Shaping a minibinder against a KTSC domain-containing protein

The starting design is a helical minibinder of 77 residues that lays its third helix, with some help from its second, against a helix and a neighboring strand and loop of a KTSC domain-containing protein. Every structure and outcome here comes from computation, not from measurement.

Target sequence: MERKSVRSSNLVSIGYDVNNKILEIEFHNGGVYQYSNVSFDVYEELMDAKSHGTYFSANIRNNTNYKTKKLK

Starting binder sequence: DEVVREVDRAFRRDADRAEASSSIREVRRLVRQVRGRYKRVMNRLTDPAQREAVLEAAFKYLQRIKRRLRELERAAQ

Modelled complex:
């Protein structure tokens, strides 16, 4: 999945697969995670957020609506 | 691709309207209008490439509209 680099203390890059509704996030520690069932609205809000890390932590990280898959 | 071009034009009209507006309320409504149109189109589109193109268009024009919104909000401070 293609990802866009972001400026964040915790996140390196963010990608979105619209066909499968998968959000993919690369972290500075080298981890790469996928979150399933993520809507365009959530992806767009994340990318537009003042702090990508704060938005992720508040709305995505522990949200039980999104299944998490660690790729690396 | 005529479907993608038609949707792109509709998003562009909304973004152009937002950039010409001095009303925070109107610009916020245009954000909702773009999101609503995106949802309706994506509920009907099945072709993966068309869906990706519509995603990129919606994202691009929402960024323009939200930039205008931030300009208006700053000016109101």
């Amino acid at each position: 999945m293609e990802r866009k680099s972001v400026r964040s203390s915790n996140l390196v890059s963010i990608g979105y697969d619209v066909n499968n509704k998968i959000l993919e996030i690369e972290f500075h520690n080298g981890g790469v995670y996928q979150y399933s069932n993520v809507s365009f609205d959530v992806y767009e809000e994340l990318m537009d957020a003042k702090s990508h890390g704060t938005y992720f932590s508040a709305n995505i990280r522990n949200n039980t609506n999104y299944k998490t898959k660690k790729l690396k | 691709d005529e479907v993608v071009r038609e949707v792109d034009r509709a998003f562009r009209r909304d973004a152009d309207r937002a950039e010409a507006s001095s009303s925070i309320r109107e610009v916020r409504r245009l954000v909702r209008q773009v999101r609503g149109r995106y949802k309706r189109v994506m509920n009907r589109l099945t072709d993966p490439a068309q869906r990706e193109a519509v995603l990129e268009a919606a994202f691009k024009y929402l960024q323009r509209i939200k930039r205008r919104l931030r300009e208006l909000e700053r000016a109101a401070q």

At the center, binder Leu55 rests on target Tyr16, Val18 and Phe40, while binder Phe59 lies against target Tyr43, Glu44 and Met47. Binder Tyr38, Ala58 and Leu62 also gather around target Phe40. Toward the edges, binder Arg35, Lys66 and Arg70 form salt bridges with the target's acidic helix, binder Glu56 pairs with target Lys4, and binder Arg51 hydrogen-bonds to target Asn19. Each step mutates the baseline, meaning the best binder so far.

Should Phe59Glu be considered a predicted gain-of-binding variant? No, it is predicted to lose a great deal of binding. The ring that covered target Tyr43, Glu44 and Met47 becomes a carboxylate, and the binder can no longer be placed reliably. A negative charge probably suits neither this largely nonpolar patch nor the acid within it.

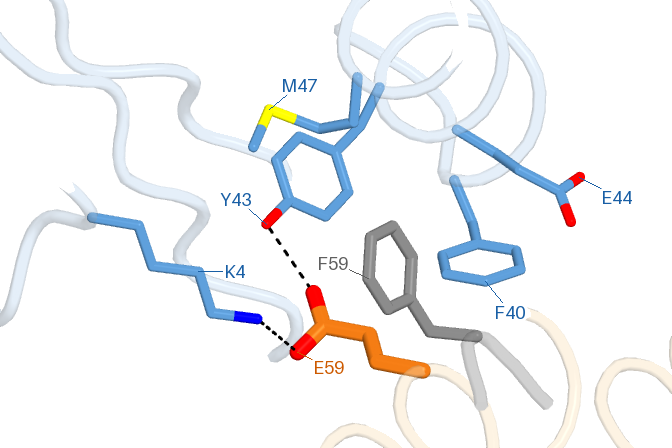
Phe59Glu, with the old side chain in gray, the new in orange, and target Lys4, Phe40, Tyr43, Glu44 and Met47 in blue. In every panel, a dashed line is a polar contact in that particular model; some don't hold up in repeat predictions, and the text doesn't count them.

Is predicted binding diminished in the Arg35Lys variant? No; it is enhanced. On the binder's second helix, arginine bridged to target Asp41, Glu44 and Glu45, whereas lysine pairs only with Glu44. Binder Met42 also gains contact with target Val18, but the contacts do not clearly explain the improvement. Arg35Lys joins the baseline.

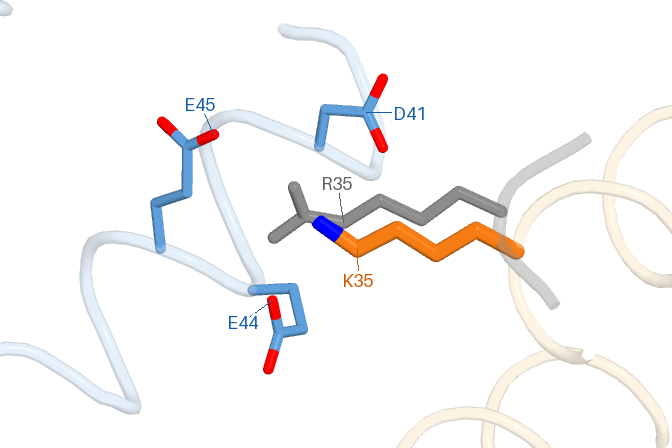
Arg35Lys beside target Asp41, Glu44 and Glu45.

What's Phe59Tyr likely to do to binding? Likely nothing much, by prediction, so phenylalanine stays. In this baseline it touches target Tyr43 and Met47; tyrosine keeps Met47 and trades Tyr43 for target Lys4. A similar ring with an added hydroxyl seems to be tolerated.

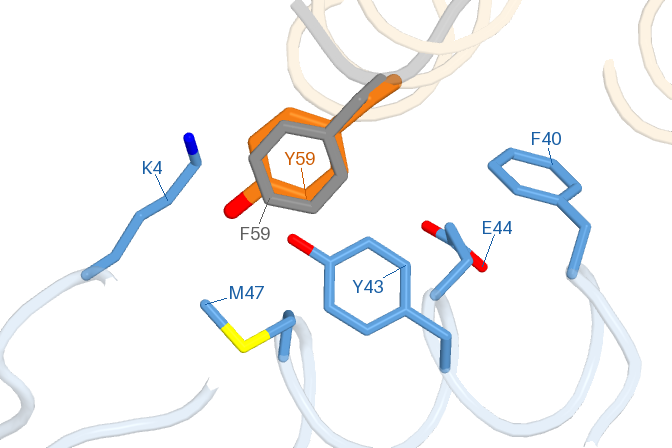
Phe59Tyr with target Lys4, Tyr43 and Met47.

Should Phe59Trp be expected to gain binding? No, modelled binding falls sharply. Tryptophan reaches target Glu44 as well as Tyr43 and Met47, but binder Lys66 stops resting against Glu44. The larger ring may crowd its surroundings, so touching more of the target need not mean fitting it better.

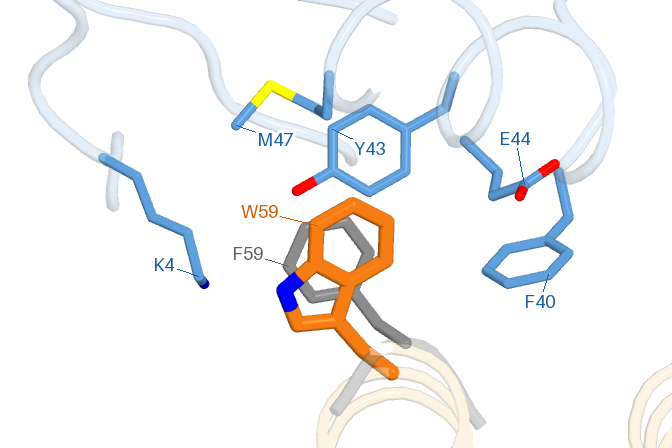
Phe59Trp with target Tyr43, Glu44 and Met47.

Is computed binding diminished in the Arg70Tyr variant? Yes, it is diminished. Late in the binder's third helix, arginine formed a salt bridge with target Asp48. Tyrosine touches and hydrogen-bonds to the same residue, but a neutral hydroxyl probably cannot replace the attraction between opposite charges.

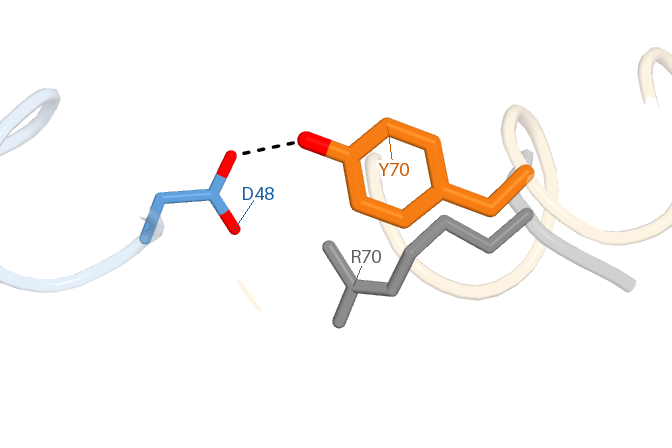
Arg70Tyr next to target Asp48.

What's Leu55Ala likely to do to binding? The prediction is a large enhancement. Alanine gives up target Tyr16 but keeps Val18 and Phe40. Binder Ala58 and Phe59 now meet target Phe40, and binder Glu52 hydrogen-bonds to target Asn19, although binder Met42 leaves Val18. A small side chain plausibly lets the whole helix settle closer. Leu55Ala is carried forward.

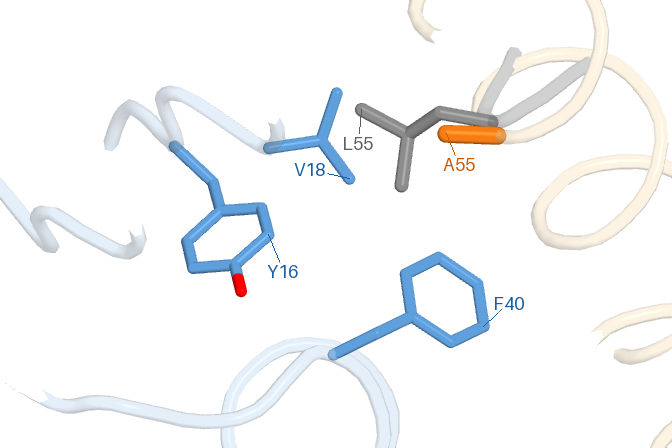
Leu55Ala facing target Tyr16, Val18 and Phe40.

Should Leu62Ala/Arg70Lys count as a predicted gain of binding? No, it is a large predicted loss. Binder Leu62 lay against target Phe40 and Glu44, while alanine only grazes Glu44. Binder Lys70 scarcely reaches target Asp48, losing the salt bridge, and binder Lys66 no longer leans on Glu44. New contacts from binder Lys35 and Met42 do not compensate. Either shortened side chain could be responsible.

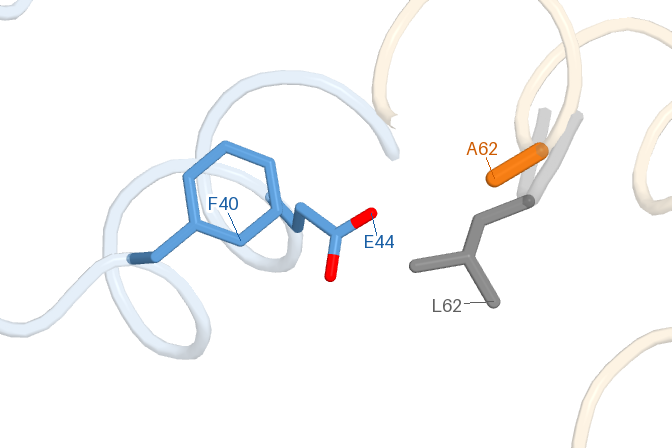
Leu62Ala near target Phe40 and Glu44.

Is modelled binding diminished in the Ala55Arg variant? Yes, severely. Where alanine sat against target Val18 and Phe40, arginine leaves no dependable bound arrangement. A long, charged side chain probably finds neither room nor a suitable partner on that nonpolar surface.

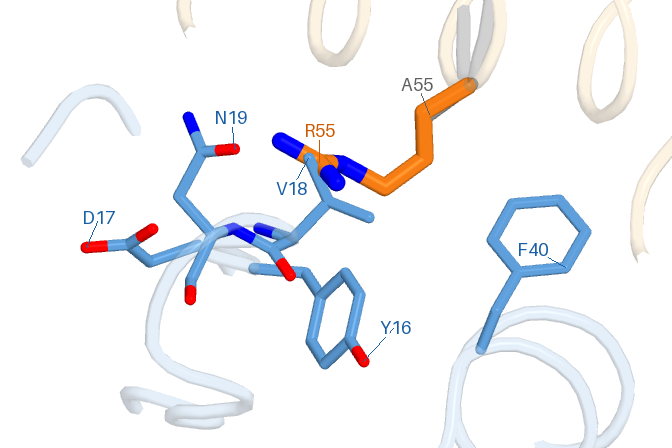
Ala55Arg laid onto the baseline's pose, with target Tyr16, Asp17, Val18, Asn19 and Phe40.

What's Arg51Ser/Leu62Asn likely to do to binding? It is expected to diminish it greatly. Serine loses arginine's hydrogen bond and close contact with target Asn19. Asparagine replaces leucine's packing against target Phe40 and Glu44 with a hydrogen bond to Glu44. Elsewhere, binder Glu56 gains a salt bridge, but binder Lys39, Glu52 and Lys66 lose contacts. The cost cannot be assigned to either mutation alone.

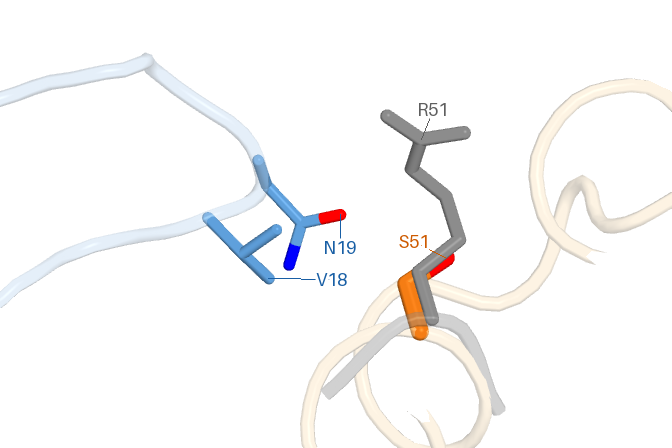
Arg51Ser beside target Val18 and Asn19.

Should Pro48Lys be considered a predicted gain-of-binding variant? No, predicted binding is about neutral, and proline stays. Both residues hydrogen-bond to target Asn19 through the backbone, which may be why the side chain matters little. Lysine's added contact with Asn19 brings no clear benefit.

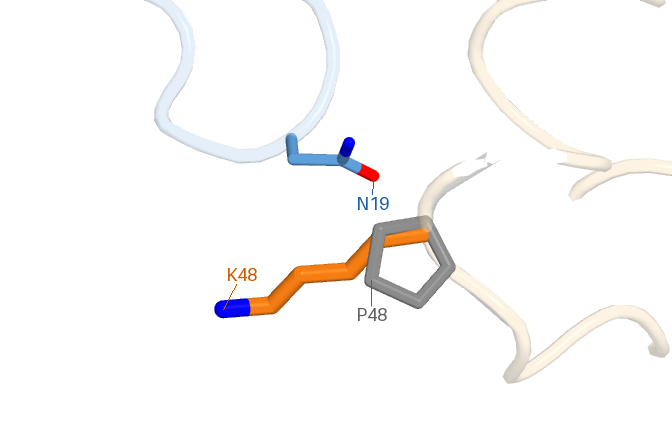
Pro48Lys next to target Asn19.

Is predicted binding diminished in the Lys35Glu variant? Yes, greatly, and the binder finds no reliable placement. In this baseline the lysine only skims target Asp41, Glu44 and Glu45. Charges act at a distance, however, so a glutamate facing that acidic cluster is probably repelled.

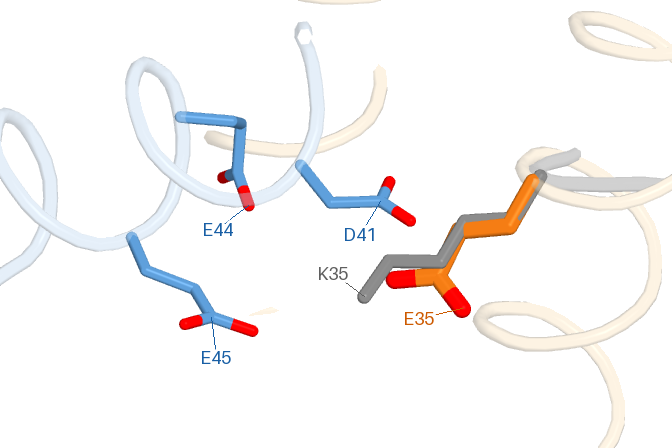
Lys35Glu laid onto the baseline's pose, opposite target Asp41, Glu44 and Glu45.

What's Phe59Leu likely to do to binding? Likely enhance it, according to the prediction. Leucine lets go of target Phe40 but keeps Tyr43, Glu44 and Met47. Binder Met42 returns to target Val18, and binder Glu56 pairs with target Lys4. Leucine seems to cover the nonpolar patch while fitting more easily than a rigid ring. Phe59Leu enters the baseline.

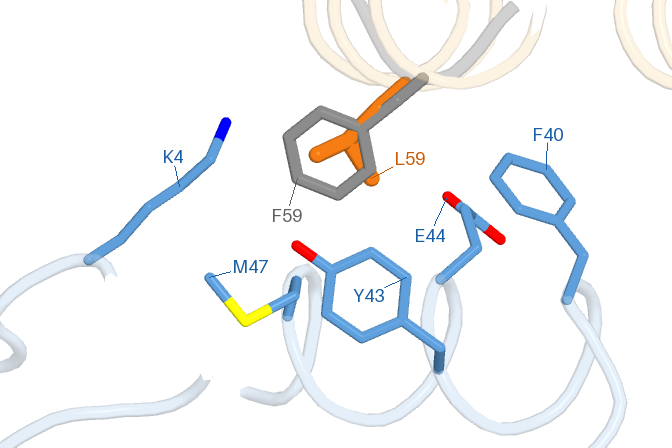
Phe59Leu among target Lys4, Phe40, Tyr43, Glu44 and Met47.

Should Leu59Ser be expected to gain binding? No, computed binding drops steeply. Serine touches target Phe40 but abandons Tyr43, Glu44 and Met47, and is probably too small and polar to cover them. Binder Gln63 gains contact with target Asp48, while binder Glu52 comes close to the like charge of target Asp17.

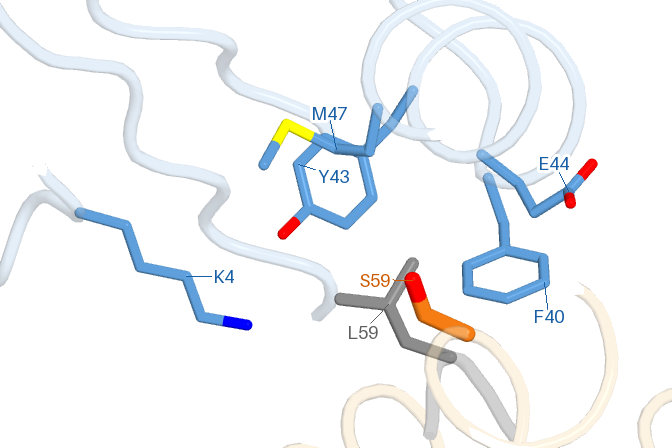
Leu59Ser with target Phe40, Tyr43, Glu44 and Met47.

Is modelled binding diminished in the Tyr38Phe/Ala55Phe variant? Yes, it is diminished. Binder residue 38 stays against target Phe40 without its hydroxyl, and binder Phe55 adds target Tyr16 and Tyr43 to alanine's contacts. Among other shifts, binder Pro48, Ala58 and Leu59 lose their holds on target Asn19, Phe40 and Met47, respectively. The new ring may prop the helix away, though its effect is not isolated.

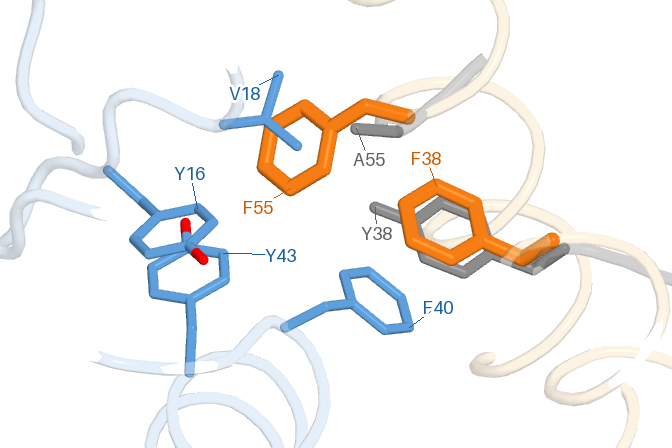
Tyr38Phe/Ala55Phe with target Tyr16, Val18, Phe40 and Tyr43.

What's Glu52Gln/Ala55Trp likely to do to binding? The prediction is a large decrease. Glutamine, like glutamate, only brushes target Val18 and Asn19, while tryptophan spreads over target Tyr16, Val18, Phe40 and Tyr43. Binder Leu59 and Leu62 gain Phe40, but binder Met42, Glu56 and Ala58 lose their partners. Bulk at binder position 55 is again a plausible cause.

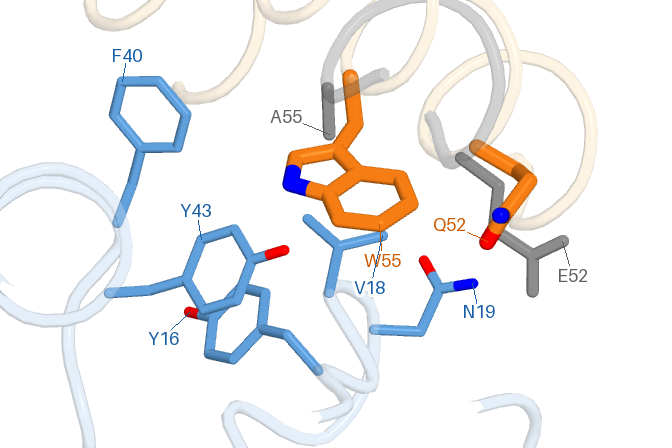
Glu52Gln/Ala55Trp with target Tyr16, Val18, Asn19, Phe40 and Tyr43.

Should Ala55Ile count as a predicted gain of binding? No, the predicted loss is large. Isoleucine keeps target Val18 but loses Phe40. Binder Pro48 and Ala58 lose their contacts, and binder Leu59 trades target Met47 for Phe40; new salt bridges from binder Lys35 do not make up for this. Made alone, this mutation supports the idea that even nonpolar bulk fits poorly here.

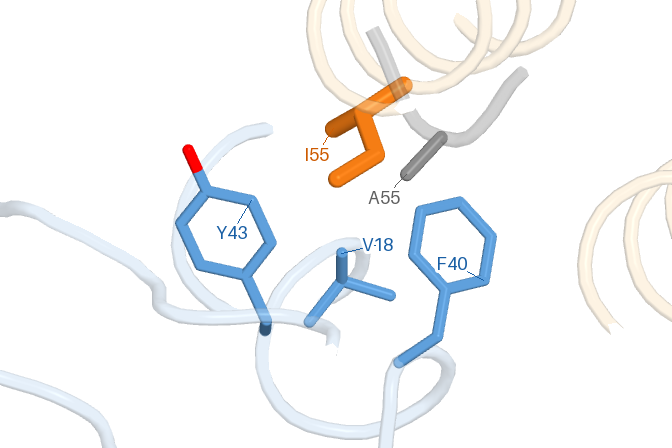
Ala55Ile facing target Val18, Phe40 and Tyr43.

Is computed binding diminished in the Glu52Gln/Gln63Leu variant? No; it is enhanced. Binder Glu52 hardly met the target, but glutamine hydrogen-bonds to the backbone of target Tyr16 and Val18 and rests against Val18. Unlike a carboxylate, its amide can both donate and accept hydrogen bonds. Binder Gln63 had no lasting contact, whereas leucine lies on target Met47 and Asp48. Binder Leu59 and Leu62 also gain target Phe40. The credit belongs to the pair, and both join the baseline.

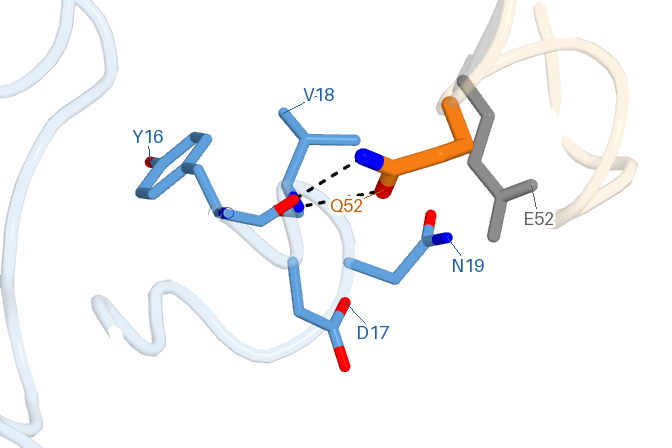
Glu52Gln beside target Tyr16, Asp17, Val18 and Asn19.

What's Glu56Arg likely to do to binding? Likely very little, as modelled, so glutamate stays. The salt bridge to target Lys4 disappears, arginine makes only glancing contact with target Glu2, and binder Gln52 stops leaning on target Val18. That salt bridge appears to be dispensable.

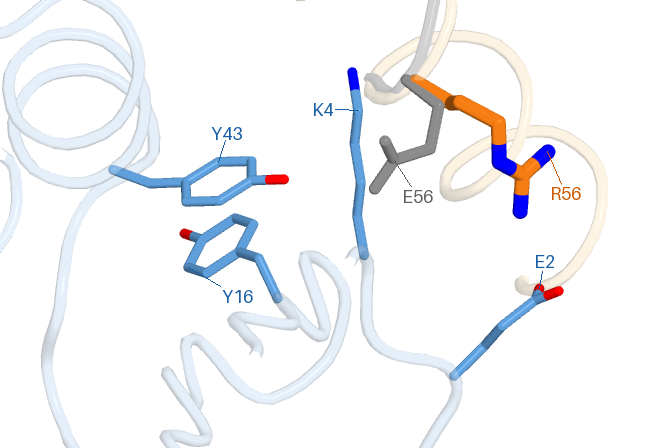
Glu56Arg with target Glu2, Lys4, Tyr16 and Tyr43.

Should Leu63Gly be considered a predicted gain-of-binding variant? No, predicted binding is about the same, and leucine stays. Glycine loses target Met47 and hardly reaches Asp48, while binder Leu62 and Lys66 lose packing against target Phe40 and Glu44, respectively. Leucine's contacts thus seem to add little, which suggests, without proving, that Glu52Gln supplied much of the pair's gain.

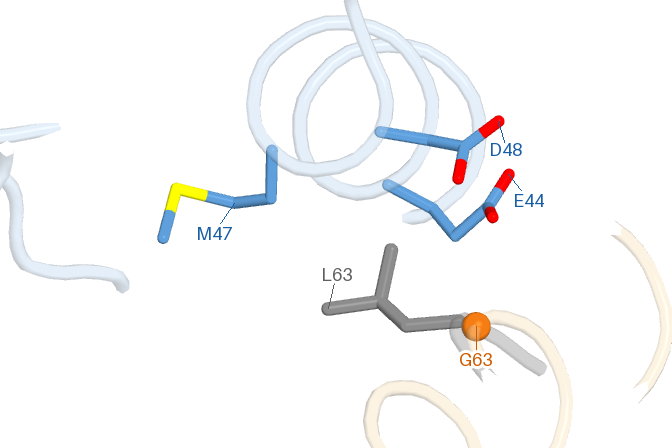
Leu63Gly near target Glu44, Met47 and Asp48.

The best design overall carries Arg35Lys/Glu52Gln/Leu55Ala/Phe59Leu/Gln63Leu. It is predicted to bind far better than the starting design, and its interface is modelled with confidence.

Final binder sequence: DEVVREVDRAFRRDADRAEASSSIREVRRLVRQVKGRYKRVMNRLTDPAQRQAVAEAALKYLLRIKRRLRELERAAQ

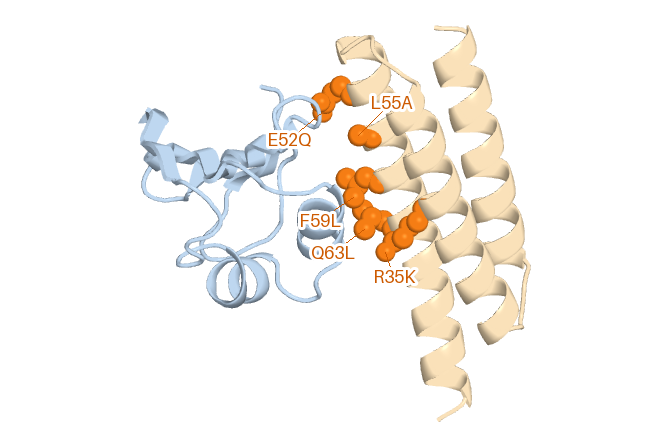
The final complex, with the target in pale blue, the binder in pale orange, and side chains that differ from the start as orange spheres.

Against this target, the predictions favor a helix seated closely on target Val18, Phe40, Tyr43 and Met47. Binder position 55 does best with a small alanine, and position 59 with a medium-sized nonpolar leucine, ahead of phenylalanine or tyrosine. Binder Tyr38, Ala58 and Leu62 complete the cluster around target Phe40. Keeping binder Leu62 and Arg51 looks prudent, although each changes only alongside another mutation.

Around that core, the predictions favor binder Lys35 and Arg70 facing the target's acidic helix, and probably Gln52 against the backbone of target Tyr16 and Val18. Binder positions 48, 56 and 63 tolerate the replacements tried. What the predictions disfavor in the binder is bulk at 55, tryptophan or serine at 59, tyrosine at 70, and negative charge at 35 or 59.